Engineer: The target is an N-acetyltransferase from Pedobacter: MIEVRFENNIAPVAFNLYDGGSKIGEMIVEITDGNLKVYHTEIDENQEGKGYAKKLMDAMINHCRTESLKVIPLCTYVALQFKRHPDVYNDIWNKDIKPSF

The starting nanobody, numbered sequentially along its chain, is: QVQLQESGGGLVEAGGSLRLSCLGSGLFSRLIVTGWFRQAPGKEREFVASIWGIGGGTNYADSVKGRFTISRDNAKNTVYLQMSSLKPEDTAVYYCAGRLGLSQWVWGQGTQVTVSS

Predicted starting complex, target first:
């Protein structure tokens, strides 16, 4: 069973993707001052191409909308999704904070 | 594969300063977050400071805020911990640690810091 869990009781805080009891993906975040910074998105190499990164994205977005958080996309995956679908994410995309490189 | 090697530990008088270095080899750029932990004799390992690979954001334990500064030099594959206003309670083995994806951690061997009165 594919499941995303928001795990904020251990460091680093993350949305973790499970297949049964096995962790196969993660989206690592930091929540401060009403913002959620996304630092890293990864799917296990053997599980790529199955839409699993989108499952992590959707869980993170739903969490942010529920908790009234804005998203700072510091990882490539989320940044690309925001750029490709601005009409979907404009309500929660924090564009005022420039990504650091 | 990433390997971490600490250096810069030693004996220093209270009130003094010391800079620890954590040299990474291999795929250093894959470290999502890198930081320092310490373990005093008879105590559990505790968080000291961390720095994100992207953005350079830093986090500090309350006990070291204002006294320690973590920094990262990507060109040298090195993370530094500048320690100032050292106290005897900062005496510990200091470990560099880095987080890779999917719950993988890399740890250095540790470097001893001893702060004398």
């Amino acid at each position: 069973m594919i499941e995303v869990r928001f795990e904020n009781n251990i460091a680093p805080v993350a949305f973790n993707l499970y297949d049964g009891g096995s962790k196969i993906g993660e989206m690592i975040v930091e929540i401060t001052d009403g913002n959620l910074k996304v630092y890293h998105t990864e799917i296990d190499e053997n599980q790529e191409g199955k839409g699993y990164a989108k499952k992590l994205m959707d869980a993170m977005i739903n969490h942010c909308r529920t908790e009234s958080l804005k998203v700072i996309p510091l990882c490539t995956y989320v940044a690309l999704q925001f750029k490709r679908h601005p009409d979907v994410y404009n309500d929660i995309w924090n564009k005022d904070i420039k990504p650091s490189f | 594969q990433v390997q971490l090697q600490e250096s810069g530990g030693g004996l220093v008088e209270a009130g003094g300063s010391l800079r620890l270095s954590c040299l990474g080899s291999g795929l250093f750029s894959r470290l999502i977050v890198t930081g320092w932990f310490r373990q005093a004799p008879g105590k559990e390992r505790e968080f000291v400071a961390s720095i994100w690979g992207i953005g350079g954001g830093t986090n500090y334990a309350d006990s070291v805020k204002g006294r320690f500064t973590i920094s990262r030099d990507n060109a040298k594959n090195t993370v530094y911990l500048q320690m100032s206003s050292l106290k005897p309670e900062d005496t510990a083995v200091y470990y560099c640690a880095g987080r890779l994806g999917l719950s993988q951690w890399v740890w250095g061997q540790g470097t001893q810091v001893t702060v004398s009165s």

Analyst: Every structure and outcome here is a computed prediction, with no binding measurements behind it.

Engineer: Would the binder substitutions I32S and L102R be a step backward?

Analyst: Yes, predicted binding worsens sharply. In the starting design, I32 in CDR1 rests against target I28 and H40. L102 in CDR3 lies along target G25, E26, E42 and D44, with a backbone hydrogen bond to E26. The candidate has no reliable pose. Losing nonpolar packing in both loops may be the cause, but the two effects can't be separated.

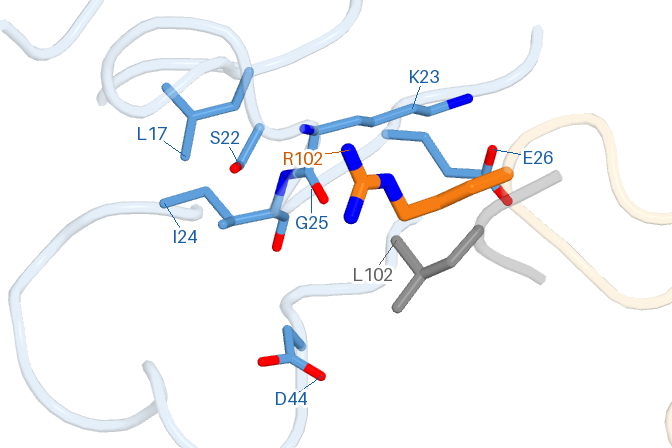
L102R overlaid on the earlier pose near target G25, E26 and D44, with the old side chain gray, the new one orange and target residues blue. These views use one predicted model apiece and draw its polar contacts as dashes; the text goes by what most predictions agree on, which may be fewer bonds.

Engineer: Is the W52F candidate worse at binding than the incumbent, our best design so far?

Analyst: Yes, it's predicted to be worse. Binder W52 in CDR2 sits against target I28, E30 and Y39 and hydrogen bonds to E30 and Y39. Phenylalanine keeps the packing, and binder L102 gains contact with target I24, but those hydrogen bonds disappear. The missing indole NH probably matters here.

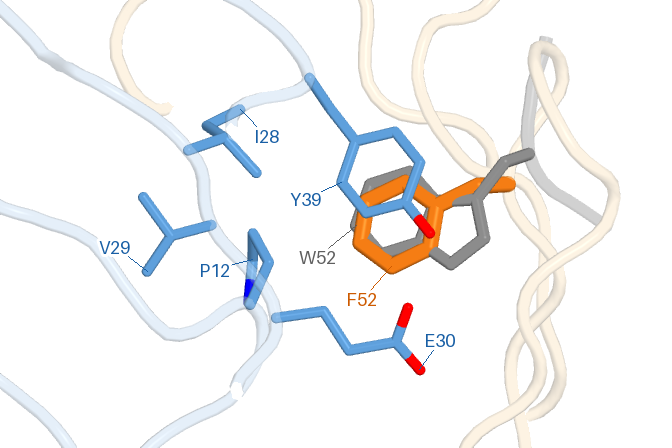
W52F beside target I28, E30 and Y39.

Engineer: Give a verdict on R99H: tighter, looser or the same?

Analyst: Looser, as modelled. Binder R99 in CDR3 touches target P12 and forms a salt bridge with E26, though it lies near the positive K23. The shorter, mostly neutral histidine only grazes target P12, E26 and I28, so it seems to give up the salt bridge with little in return.

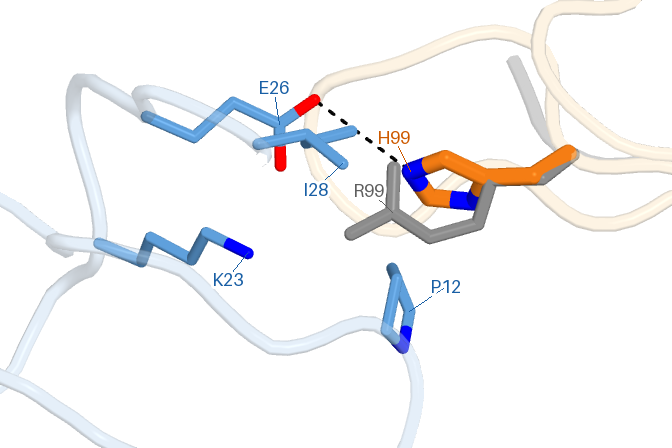
R99H among target P12, K23, E26 and I28.

Engineer: Predict which way G55D with L102M shifts affinity.

Analyst: Upward; affinity is expected to rise, and this candidate becomes the incumbent. Binder G55 in CDR2 hardly reaches target S100, whereas aspartate forms a salt bridge with target K37, hydrogen bonds to Y39 and nestles against Y39 and L74. The flexible methionine keeps the leucine's contacts, adding target I24 and a backbone hydrogen bond to E42. Binder I54 also gains contact with target Y39, while binder S103 loses its hydrogen bond to target K23. Either substitution, or both, could supply the gain.

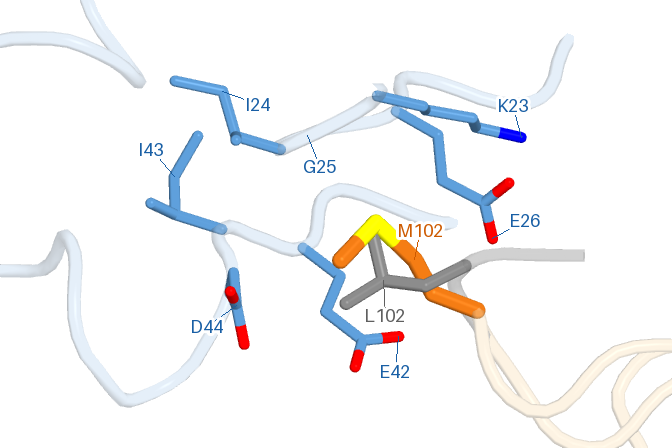
L102M alongside target I24, G25, E26, E42 and D44.

Engineer: With those two carried forward, would I54R be a step backward?

Analyst: Yes, a large one in the prediction. Binder I54 in CDR2 leans on target Y39 and L74. Arginine trades that for a hydrogen bond to the L74 backbone. Elsewhere, binder R99 gains target I28 and binder S103 regains its bond to target K23, but binder M102 loses its backbone bond to target E42. A polar contact appears to be a poor replacement for covering this nonpolar patch.

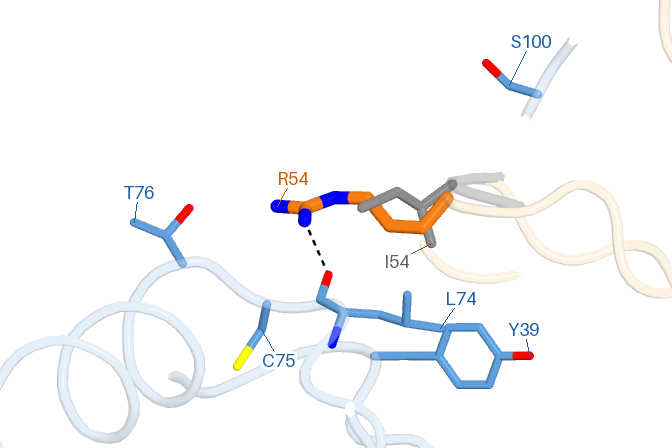
I54R near target Y39, L74 and C75.

Engineer: Is the candidate with D55L and G101S worse at binding than the incumbent?

Analyst: Yes, far worse by prediction, with no dependable placement on the target. Leucine cannot reproduce binder D55's salt bridge to target K37 or its hydrogen bond to Y39. Binder G101 in CDR3 only brushes target E26, H40 and E42, and serine might crowd them or change the loop's shape. Either substitution could be responsible.

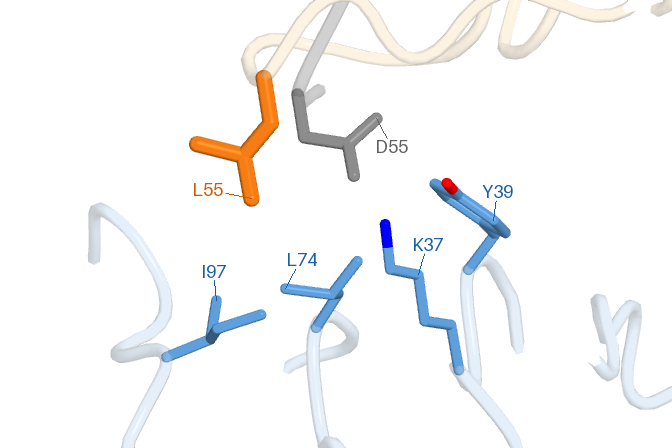
D55L overlaid on the earlier pose near target K37, Y39 and L74.

Engineer: Tighter, looser or the same for I54T with D55T?

Analyst: Much looser, as computed, and the pose is uncertain. Threonine offers less nonpolar surface than binder I54 presents to target Y39 and L74, and it lacks the charge that pairs binder D55 with target K37. The combination plausibly weakens both kinds of CDR2 contact at once.

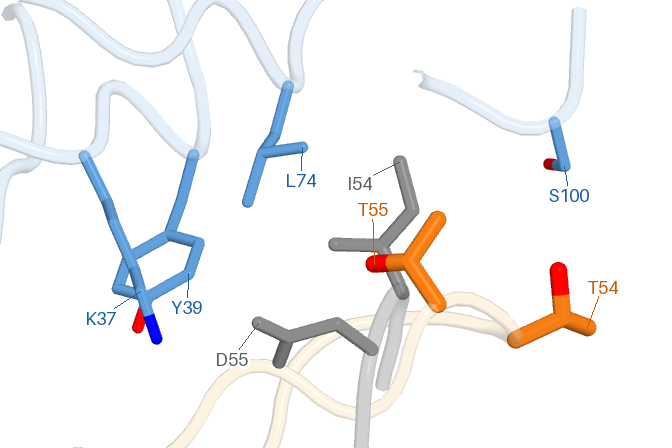
I54T and D55T beside target K37, Y39 and L74.

Engineer: In which direction do I32L and M102H move affinity?

Analyst: Downward; predicted affinity drops steeply. Binder I32 touches target H40, and binder M102 stretches along target I24, G25, E26, E42 and D44. Leucine branches differently from isoleucine, and histidine replaces a flexible chain with a polar ring. No trustworthy pose emerges, so the contacts can't show which change matters.

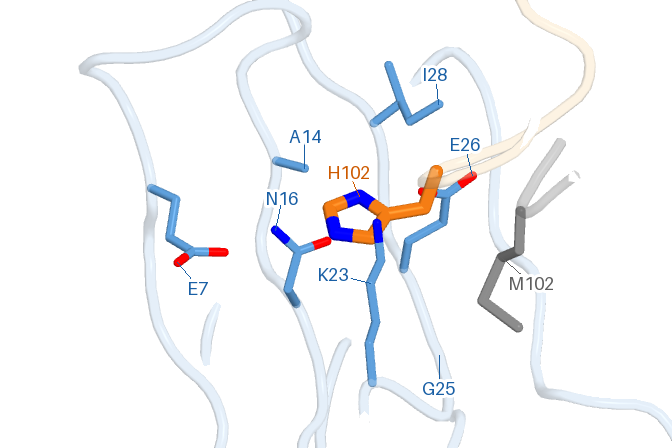
M102H overlaid on the earlier pose near target K23, G25 and E26.

Engineer: Would I54W set this binder back?

Analyst: Yes, modelled binding worsens greatly, and the candidate has no settled position. Tryptophan is hydrophobic, like the isoleucine that meets target Y39 and L74, but much larger and more rigid. Together with I54R, this suggests that the site is selective about size and shape as well as polarity.

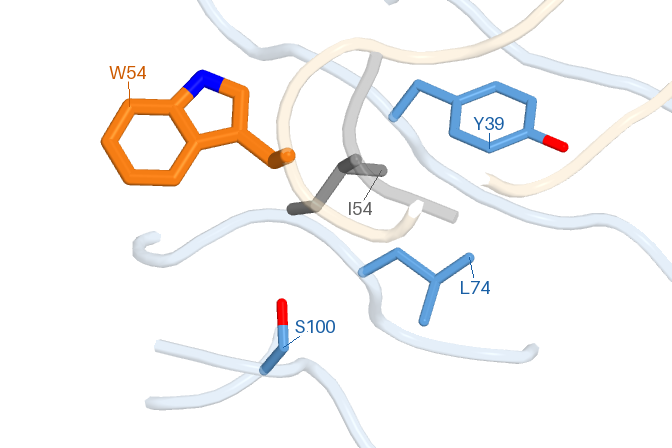
I54W near target Y39, L74 and S100.

Engineer: Is W52E a worse binder than the incumbent?

Analyst: Yes, it's predicted to be far worse. In the incumbent, W52 covers target I28, E30 and Y39 and hydrogen bonds to E30. Glutamate removes the broad ring and would bring a negative charge toward E30. Lost packing and repulsion are both plausible, though there is no reliable pose to confirm them.

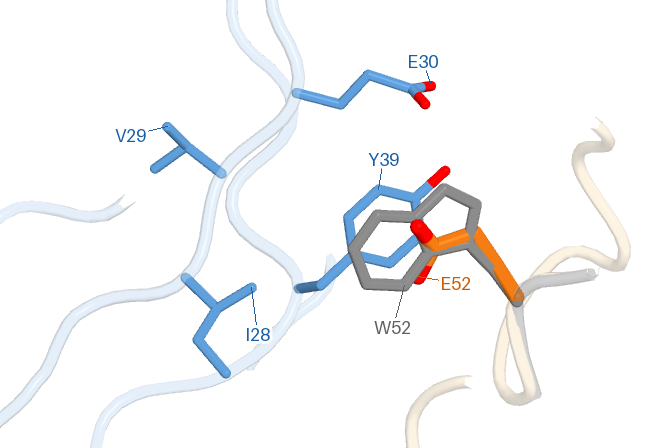
W52E overlaid on the earlier pose near target I28, E30 and Y39.

Engineer: What's the verdict on I32T with R99M?

Analyst: Far looser in the prediction, with no convincing arrangement of the complex. Threonine makes the binder residue facing target H40 smaller and more polar. Methionine might still reach target P12, but cannot keep the arginine's salt bridge to E26. Neither substitution is tested alone, so their shares are unknown.

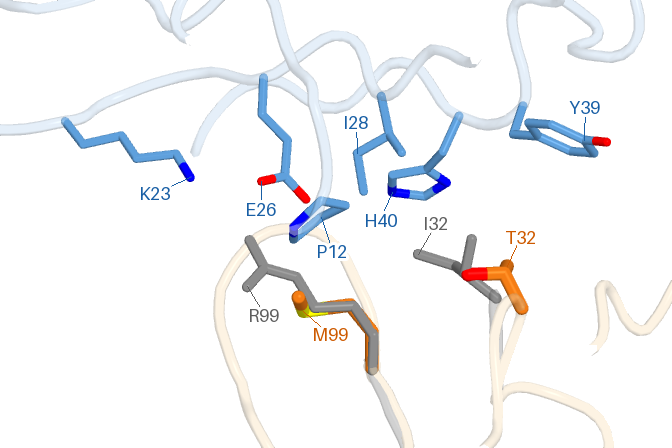
I32T and R99M overlaid on the earlier pose near target P12, E26 and H40.

Engineer: Predict the shift in affinity for D55V with R99D.

Analyst: Downward; a large drop is expected, and the binder can't be placed with confidence. Valine removes the charge that pairs with target K37, while aspartate reverses the charge that pairs with target E26. The likely cost is the loss of those salt bridges, perhaps with added repulsion from E26.

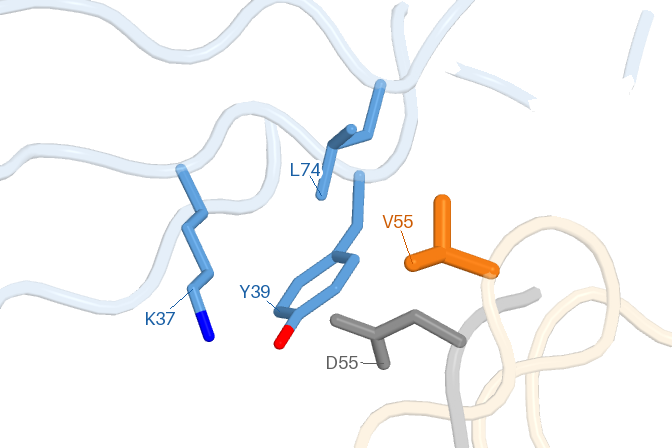
D55V beside target K37, Y39 and L74.

Engineer: Would W52I with M102R be a step backward?

Analyst: Yes, computed binding is much weaker, and no clear pose remains. Isoleucine lacks the tryptophan's flat face and its hydrogen bond to target E30. Arginine might seem suited to the acidic target residues E26, E42 and D44, yet both candidates containing it at binder position 102 fare badly. Each carries another substitution, so arginine can't be blamed alone.

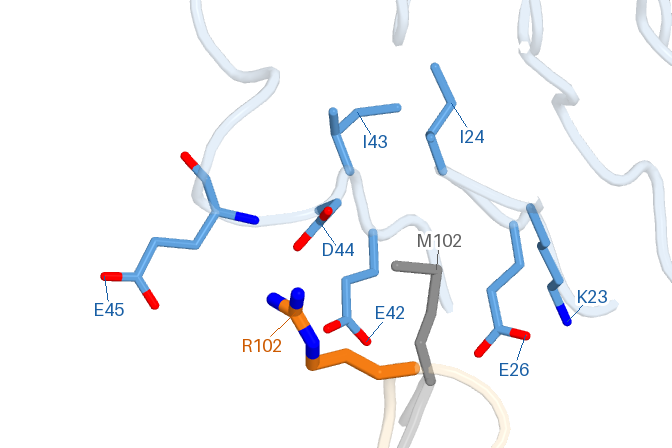
M102R overlaid on the earlier pose near target E26, E42 and D44.

Engineer: Does the candidate with W52E and R99H bind worse than the incumbent?

Analyst: Yes, far worse as modelled, without a credible pose. W52E alone already does that to this incumbent, and R99H alone sets back the starting design. Together they presumably forfeit both the ring against target I28, E30 and Y39 and the salt bridge to E26, with no sign of compensation.

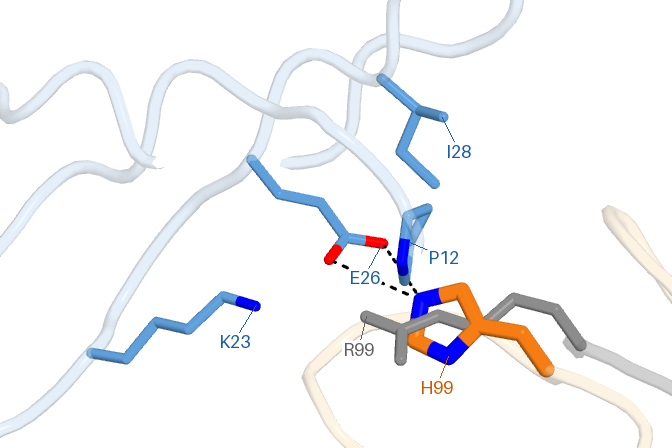
R99H near target P12, K23, E26 and I28.

Engineer: Give a verdict on M102Y: tighter, looser or the same?

Analyst: Looser, by a wide predicted margin. Binder M102 follows the target strand from I24 to E26, with backbone hydrogen bonds to E26 and E42. A bulky, rigid ring may not fit where leucine and methionine do, though the candidate's pose is too uncertain to show a clash.

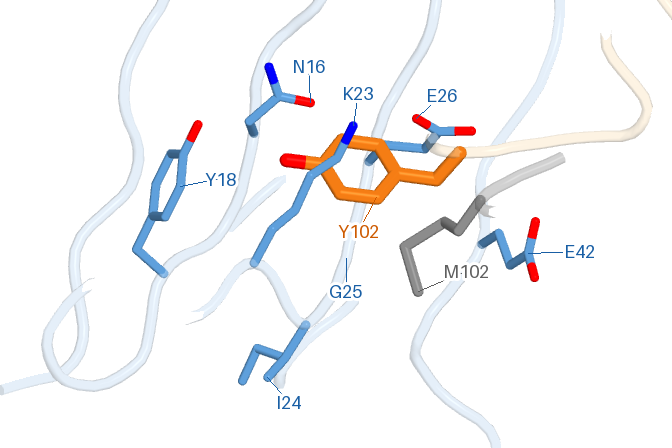
M102Y overlaid on the earlier pose near target I24, G25, E26 and E42.

Engineer: Which way do I54L and S103D shift affinity?

Analyst: Upward; predicted affinity rises, and both enter the incumbent. Leucine keeps the contact with target Y39 and L74. Binder S103 in CDR3 has no steady partner, but aspartate settles against target K23 and forms a salt bridge with it, despite the like charge of E26 nearby. Binder R99 gains contact with target I28, while binder M102 loses its backbone bond to target E26. The new charge pair is an appealing explanation, but its effect isn't isolated from the leucine's.

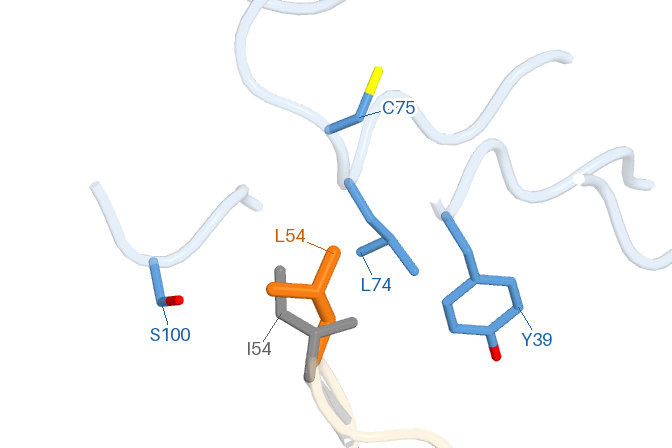
I54L beside target Y39, L74 and C75.

Engineer: Would W52V with D103E be a step backward from there?

Analyst: Yes, predicted binding worsens greatly, and the pose shifts. Valine still touches target I28 and Y39 but loses E30. The longer glutamate stays against target K23, hydrogen bonding to its backbone instead of forming the salt bridge. Binder F47 picks up target A11, but binder I32 leaves target I28, and binder L54 leaves target Y39 and L74. The disruption thus seems to spread beyond the substituted positions.

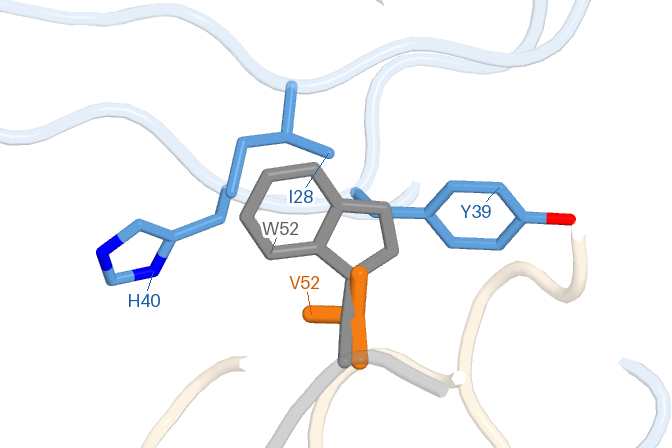
W52V near target I28, Y39 and H40, with the old binder overlaid on the new pose.

Engineer: Is the R99Y candidate worse at binding than the incumbent?

Analyst: No, it's predicted to be better, and the substitution is kept. Tyrosine retains the contacts with target P12 and I28, lies against E26 and replaces the salt bridge with a hydrogen bond. It also removes the positive charge near target K23. Binder M102 regains its backbone bond to target E26 and loses that to E42, and binder I32 loses target I28. Since histidine hardly reaches these residues, removing the charge is probably not enough; tyrosine also has the length to engage them.

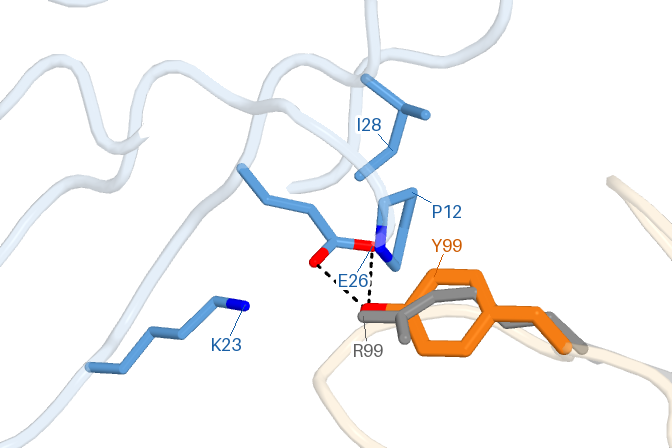
R99Y among target P12, K23, E26 and I28.

Engineer: Which design is best overall?

Analyst: The one carrying I54L, G55D, R99Y, L102M and S103D. It is predicted to bind far better than the start, with a confidently modelled interface: QVQLQESGGGLVEAGGSLRLSCLGSGLFSRLIVTGWFRQAPGKEREFVASIWGLDGGTNYADSVKGRFTISRDNAKNTVYLQMSSLKPEDTAVYYCAGYLGMDQWVWGQGTQVTVSS

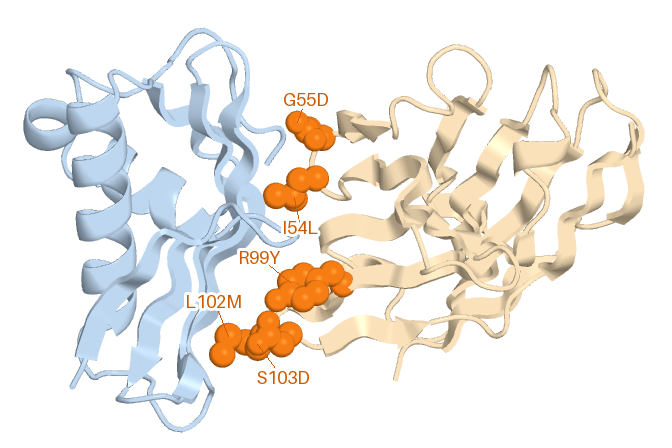
The final complex, with the target pale blue, the binder pale orange and the side chains that differ from the start as orange spheres.

Engineer: What does this target want from a binder?

Analyst: In CDR2, the predictions favor tryptophan at 52 to cover target I28 and Y39 and hydrogen bond to E30, a partner it shares with binder N59. They favor a medium aliphatic residue at binder position 54 against target Y39 and L74, and aspartate at 55 facing target K37.

In CDR3, they favor tyrosine at 99 to reach target P12, E26 and I28, a flexible nonpolar chain such as methionine at 102 along the target strand, and aspartate at 103 facing target K23. Binder I32 against target H40 and binder W105 against target P12 complete the interface. The gains involving binder positions 54, 55, 102 and 103 come from paired substitutions, so individual credit is uncertain.

The predictions argue most directly against phenylalanine or an acid at binder position 52, arginine or tryptophan at 54, histidine at 99 and tyrosine at 102. Replacing binder I32 or D55 also looks unfavorable, although that evidence comes only from combinations.